The target was an acetyltransferase from Flavobacteriaceae.

Target sequence: MNTNPTPIIKKISARETHAVRHPVLRAGKPLNSCVFEGDDYENTFHLGLYVNQKLAAVASFLKNNHPLIPEKHQYQLRGMAVLHEFQKKGLGKEILNHAETILKQKNTDVIWCNTREGAVNFYRNCNFNIIGEPFVIKDIGLHFIMSKYLKV

Starting nanobody, numbered sequentially along the chain: QVQLVESGGGLVQAGGSLRLSCAASGFTFPIALMAWYRQAPGKEREWVAAIYVRTGITRYADSVKGRFTISRDNAKNTVYLQMNSLKPEDTAVYYCNVNPALSGGKYPEYWGQGTQVTVSA

Structure prediction before any mutation:
Amino acid sequence: MNTNPTPIIKKISARETHAVRHPVLRAGKPLNSCVFEGDDYENTFHLGLYVNQKLAAVASFLKNNHPLIPEKHQYQLRGMAVLHEFQKKGLGKEILNHAETILKQKNTDVIWCNTREGAVNFYRNCNFNIIGEPFVIKDIGLHFIMSKYLKV
Amino acid sequence: QVQLVESGGGLVQAGGSLRLSCAASGFTFPIALMAWYRQAPGKEREWVAAIYVRTGITRYADSVKGRFTISRDNAKNTVYLQMNSLKPEDTAVYYCNVNPALSGGKYPEYWGQGTQVTVSA
């Protein structure tokens, strides 16, 4: 039984994600670095998870196919972030579980992400698997493509 | 020069089996994904099965799960498609497809010439 307040998850605008994207993903950088390509595409949606009316976590989903994923209907997860004071409370998994319900209704075959080495275990705990070869992004480090199949 | 050569197609009665092979040669770069696609007359090419080279993970289209098995022989650089319990709707040209391991996204995918599979009622 979970004794914490039940978080509220809802669709939000790309602009609204910046309150979490900036401190978590773009700390110390200009606020405009929180604008991601594809944020305003027709099929893109953004989720926000609120705890006691405070936006605690965000994730963004773009209809975009990766060359190493053969299934036809794919969404890319980008900008997954949880504010530091809310981390390690399962909120990232909660927002992903909510997104999967939405994506299954859209007849999505696969969700995938490009992630840093330090987040690999989080995605494994969400039943994502590494695909392809790891690669290095200069000055950032080792990265992985990970995917989760939504149809069994 | 990169070549993908499919073999093993043919005519078979419903309920029968075939084993397709795709021999890959001439690759000077790592391969990430090997896959089978098929195209029936008047239809779009559709994905059938895939195998990830590094991990050995396999994936299948819903229409073939439980009937088809993809496998790979690293020593011969060959991928196979074992097709069991064949149905007339499996009739198609089957194509081998290879995607390289990308470090910058510049290598193209490669296709074989295809091999015909015909399943009679």

Every structure and binding outcome described here was predicted by computation rather than measured.

The first mutant carried R54I in CDR2, where the binder's Arg54 had hydrogen-bonded to the backbone of target Gly132. Predicted binding was down relative to the parent, the starting nanobody. The mutant could not be placed reliably on the target, possibly because isoleucine has no side-chain donor for that bond.

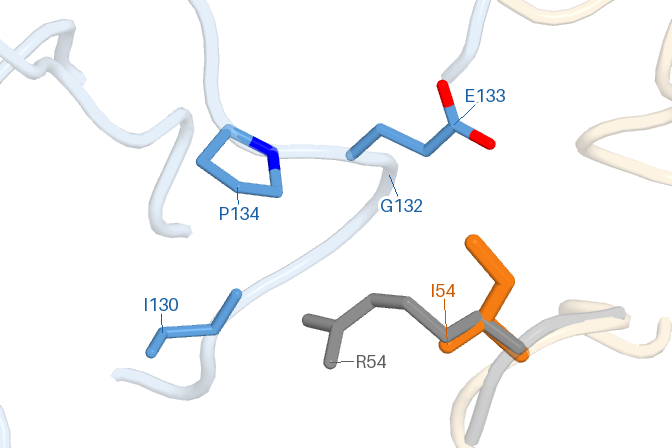
R54I near target Gly132, Glu133 and Pro134, with the old side chain gray, the new one orange and target residues blue. Throughout, dashed lines are the polar contacts of just the one model drawn; some don't hold up in repeat predictions, and the text doesn't count them.

L33F and L102I were made together. Leu33 in CDR1 had rested against target Leu68, and Leu102 in CDR3 had grazed target Pro67. Predicted binding got worse, and the binding mode was uncertain. A rigid ring may fit poorly beside Leu68, but the two mutations were not tested separately.

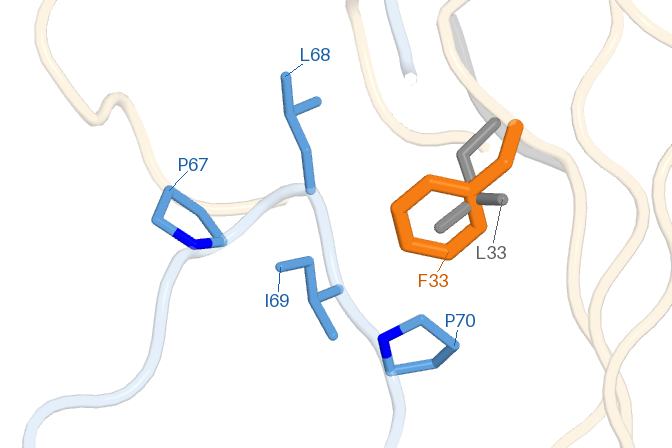
L33F near target Pro67, Leu68, Ile69 and Pro70.

R59W replaced a CDR2 arginine that formed a salt bridge with target Glu71 and lay against target Tyr149. With it installed, the nanobody was predicted to be an inferior binder. No dependable complex emerged, which suggested that a large aromatic surface could not make up for the lost charge pair.

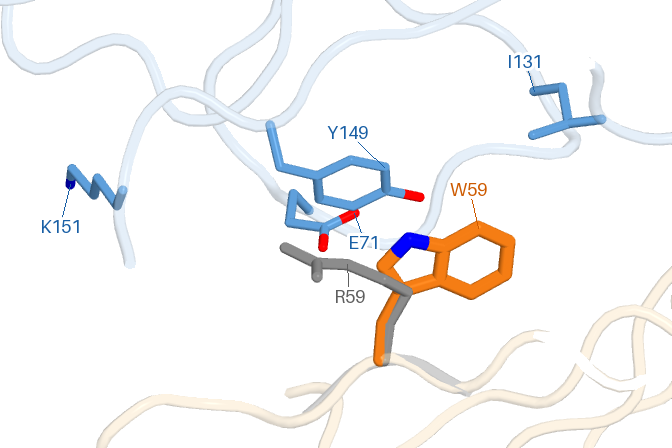
R59W overlaid on the parent's pose, near target Glu71 and Tyr149.

The next mutant combined A32M, at a CDR1 alanine touching target Leu68, with R59L, at the partner of target Glu71. Its complex was expected to form less readily than the parent's, and its geometry was unresolved. Crowding by methionine, loss of the salt bridge or both could have been responsible.

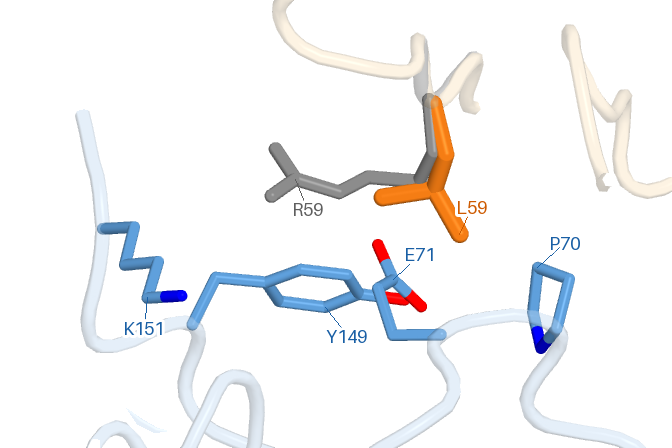
R59L overlaid on the parent's pose, near target Pro70, Glu71 and Tyr149.

R59Y exchanged the same arginine, beside target Glu71 and Tyr149, for tyrosine. Computed binding fell below the parent's, again without a trustworthy placement. Tyrosine can donate a hydrogen bond, but that was apparently no substitute for a positive charge next to the glutamate.

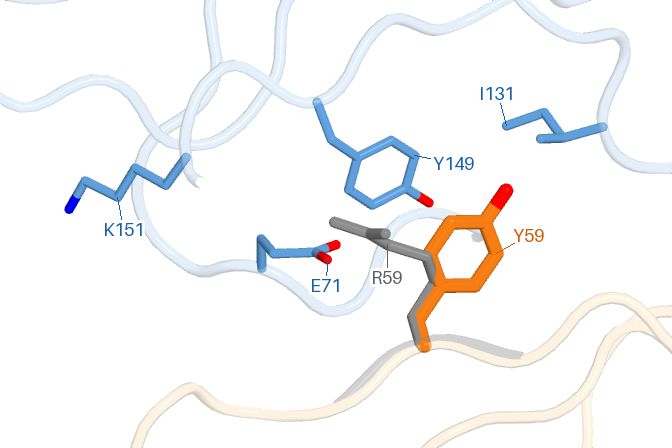
R59Y overlaid on the parent's pose, near target Glu71 and Tyr149.

Y52M altered a CDR2 tyrosine that contacted target Ile131 and hydrogen-bonded to target Tyr149 and the Leu68 backbone. Binding worsened in the prediction, and no clear orientation was found. Methionine is hydrophobic but lacks the flat ring and hydroxyl that probably let tyrosine combine packing with polar bonds.

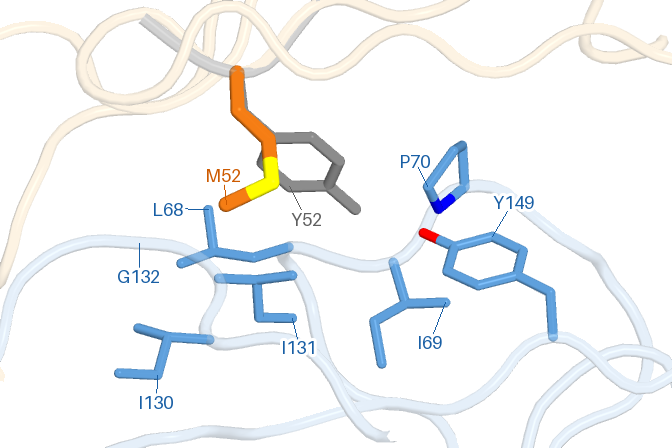
Y52M overlaid on the parent's pose, near target Leu68, Ile131 and Tyr149.

A101S and P108A both lay in CDR3. Ala101 had touched target Glu133, whereas Pro108 had no persistent contact. The mutant was predicted to be a far superior binder and became the parent. Ser101 still touched Glu133 and Ala108 made no lasting contact, but the binder's Tyr107 gained contacts with target His66 and Leu68. Removing the adjacent proline may have let Tyr107 settle there, and serine may better suit an acidic neighbor, although neither mutation could be credited alone.

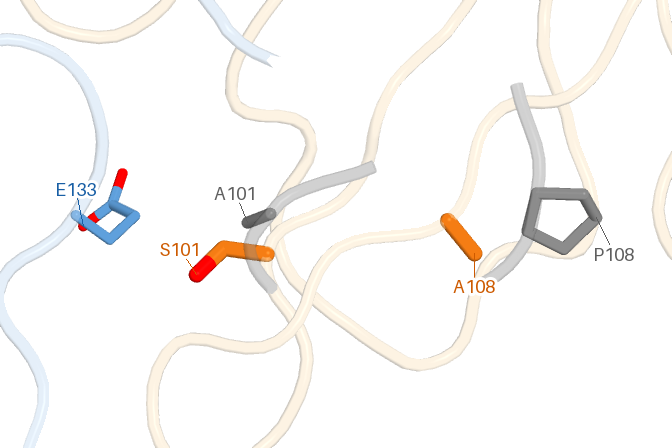
A101S and P108A, with target Glu133.

G105K and Y107I were then introduced into CDR3, where Gly105 had brushed target Phe135 and Tyr107 had covered target His66, Pro67 and Leu68. The complex was expected to form much less readily. Neither new residue held a steady contact, the nanobody shifted, and its Tyr52 lost the hydrogen bond to target Tyr149. Isoleucine may have been too short to replace the ring, or lysine may have disturbed a loop shape that relied on glycine.

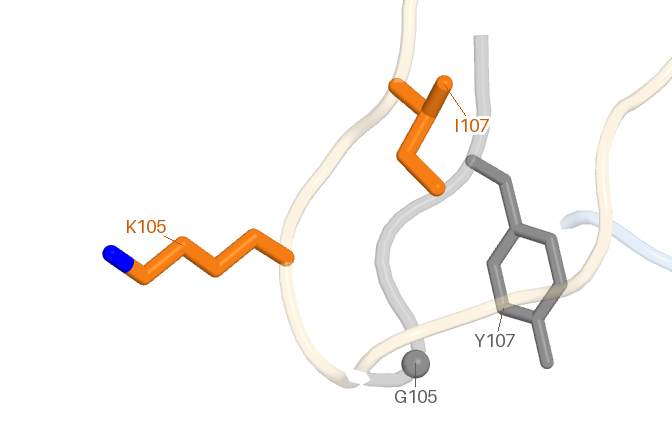
Y107I and G105K, with the parent laid onto the mutant's pose and no target residue close enough to draw.

Y52D and G105D replaced the tyrosine contacting target Leu68, Ile131 and Tyr149 and the glycine near target Phe135. Modelled binding was sharply down from the parent, with no reliable arrangement of the chains. A carboxylate is probably costly to bury between leucine and isoleucine, though the second aspartate may also have contributed.

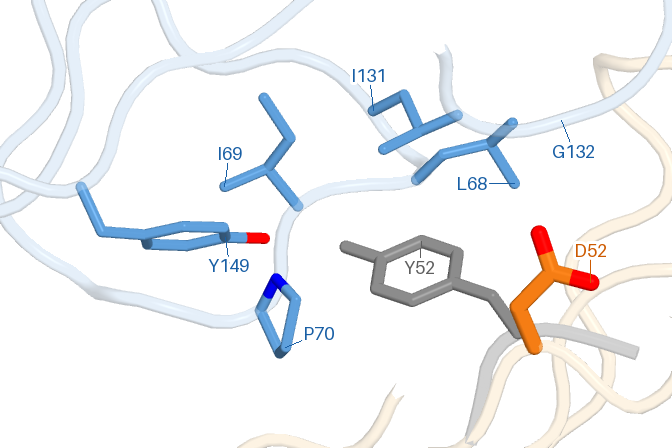
Y52D overlaid on the parent's pose, near target Leu68, Ile131 and Tyr149.

R54V revisited Arg54, which in this parent formed a salt bridge with target Glu133. Predicted binding got much worse, and the mutant's position was uncertain. Together with R54I, this suggested that branched hydrocarbons cannot replace a long, charged hydrogen-bond donor at this site.

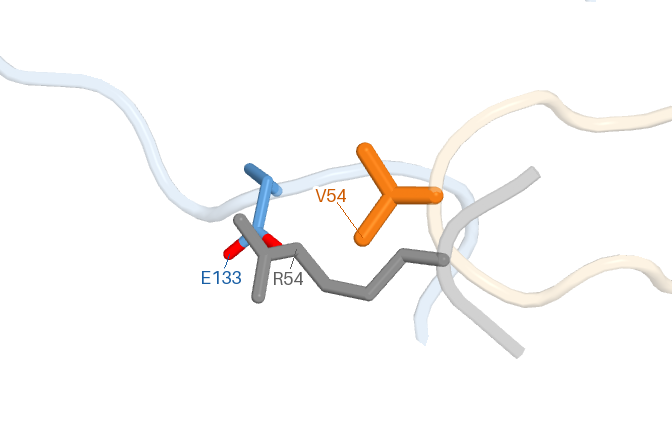
R54V beside target Glu133.

L33R put arginine in place of the CDR1 leucine lying against target Leu68. The mutant was modelled as a superior binder and became the parent, retaining A101S and P108A. Arg33 kept the contact with Leu68 and added a hydrogen bond to its backbone. The aliphatic stem of arginine probably stood in for leucine while its polar tip reached the main chain.

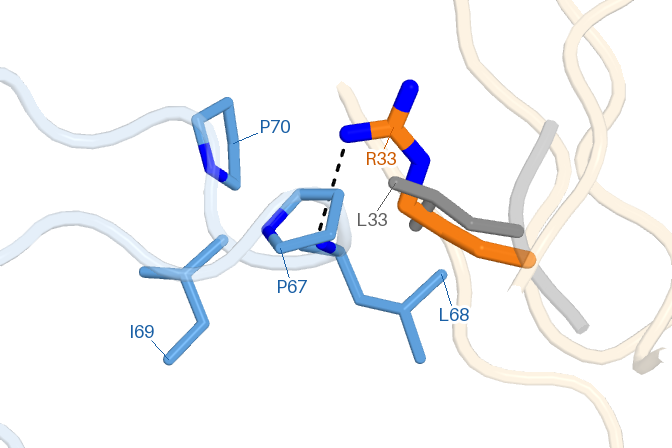
L33R near target Pro67, Leu68, Ile69 and Pro70.

R33S then shortened the residue that both touched and hydrogen-bonded to target Leu68. The complex was predicted to form far less readily, and no convincing binding mode remained. Serine can donate a hydrogen bond, but it presumably had neither the reach nor the nonpolar surface needed here.

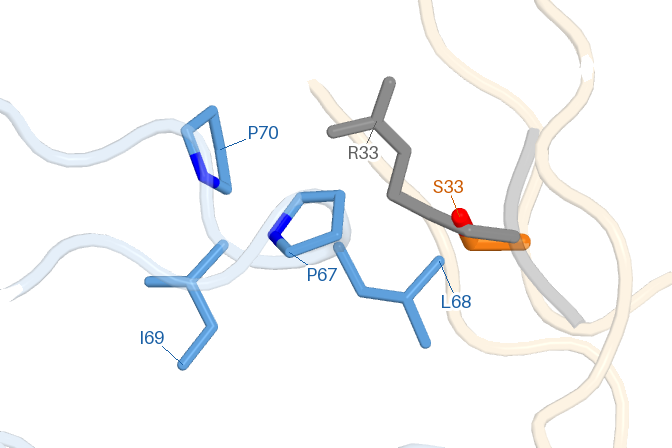
R33S overlaid on the parent's pose, near target Pro67, Leu68 and Ile69.

A32W enlarged the neighboring alanine, also in contact with target Leu68. Computed binding was far below the parent's, and the mutant could not be positioned with confidence. Like the earlier double mutant containing A32M, this was consistent with a space that admits only a small side chain.

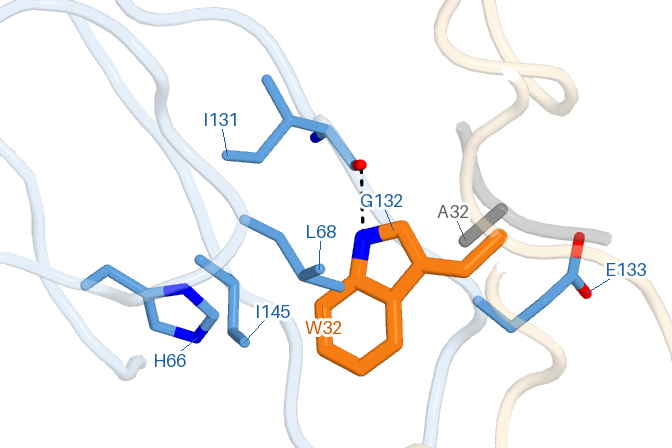
A32W among target His66, Leu68, Ile131, Glu133 and Ile145.

R59T placed a small polar residue at the arginine paired with target Glu71. Binding became much worse in the prediction, leaving no well-defined complex. Tryptophan, leucine, tyrosine and threonine differ widely but all lack a positive charge, which pointed to the salt bridge as the likely requirement.

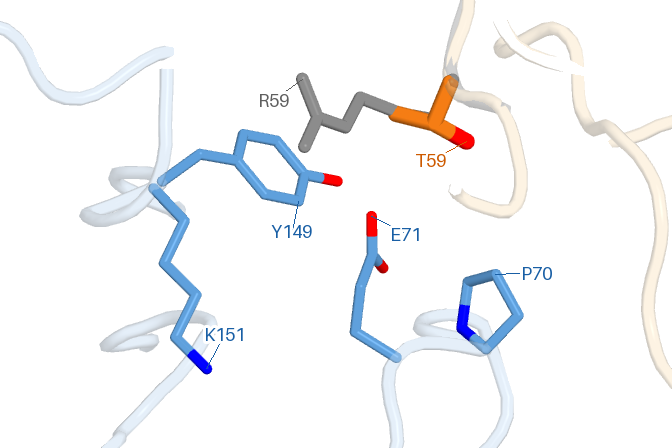
R59T overlaid on the parent's pose, near target Glu71 and Tyr149.

N99I changed a CDR3 asparagine that abutted target Leu68. With this mutation the nanobody was expected to be a superior binder, and it became the parent. Ile99 kept the Leu68 contact, while the binder's Tyr107 lost one with target Ile145. The gain was not explained by any added contact, but a hydrocarbon probably suited the leucine better than a polar amide did.

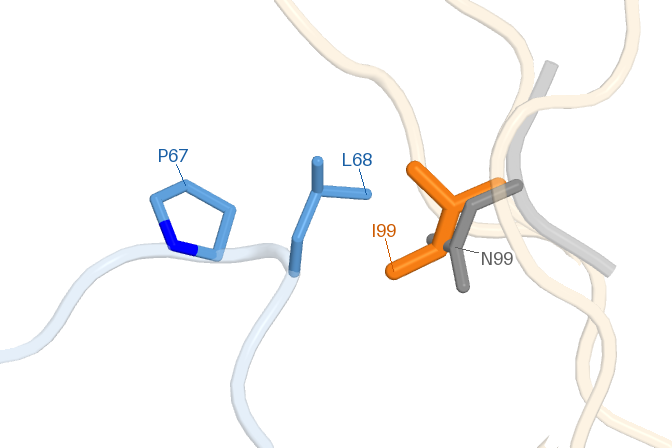
N99I beside target Pro67 and Leu68.

G104A and Y107Q altered a CDR3 glycine lightly touching target Phe135 and Val136, and the tyrosine over target His66, Pro67 and Leu68. The modelled complex formed much less readily. Ala104 had no stable contact, and Gln107 only skimmed Pro67 and Leu68. The binder's Lys65 gained a hydrogen bond to the backbone of target Val152, but its Pro30 and Ala32 lost their contacts with target Glu133 and Leu68, respectively. Loss of the ring was a plausible cause, although both mutants lacking Tyr107 had also lost a loop glycine.

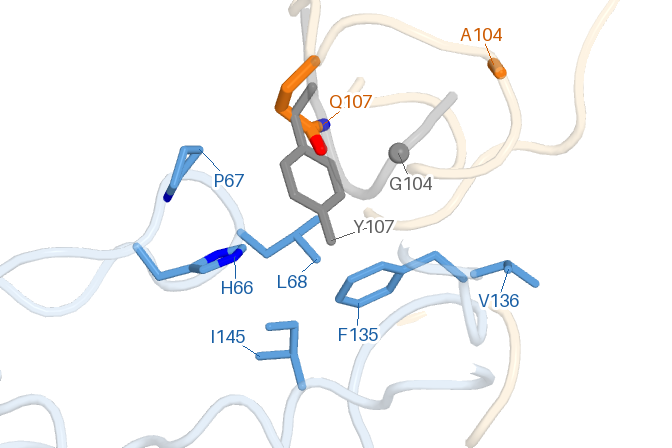
Y107Q and G104A, with target His66, Pro67, Leu68, Phe135 and Val136.

The best design carried L33R, N99I, A101S and P108A. It was predicted to bind far better than the starting nanobody, and its interface was modelled with confidence.

Final sequence: QVQLVESGGGLVQAGGSLRLSCAASGFTFPIARMAWYRQAPGKEREWVAAIYVRTGITRYADSVKGRFTISRDNAKNTVYLQMNSLKPEDTAVYYCNVIPSLSGGKYAEYWGQGTQVTVSA

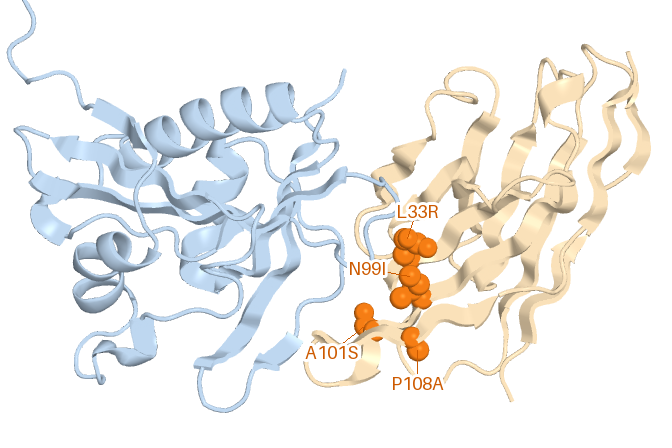
The final complex, with the target pale blue, the binder pale orange and the mutated side chains as orange spheres.

Overall, the predictions favored a binder that surrounded target Leu68 and paired arginines with the glutamates on either side of the site. Around Leu68, they favored a small residue at binder position 32, hydrophobic isoleucine at 99, and Arg33 and Tyr52, which combined nonpolar contact with hydrogen bonds to the target backbone. Tyr107 covered target His66 through Leu68 and was best kept, along with the Ser101 and Ala108 pair that accompanied its added contacts. Binder Arg54 paired with target Glu133, and binder Arg59 with target Glu71. Framework Trp47 also lay against target Pro70 and Glu71, but was never varied.

The predictions disfavored uncharged residues at binder positions 54 and 59, bulk at 32, serine at 33 and replacement of Tyr52. On evidence from double mutants only, they also disfavored phenylalanine at 33 and changes to Gly104, Gly105 or Tyr107.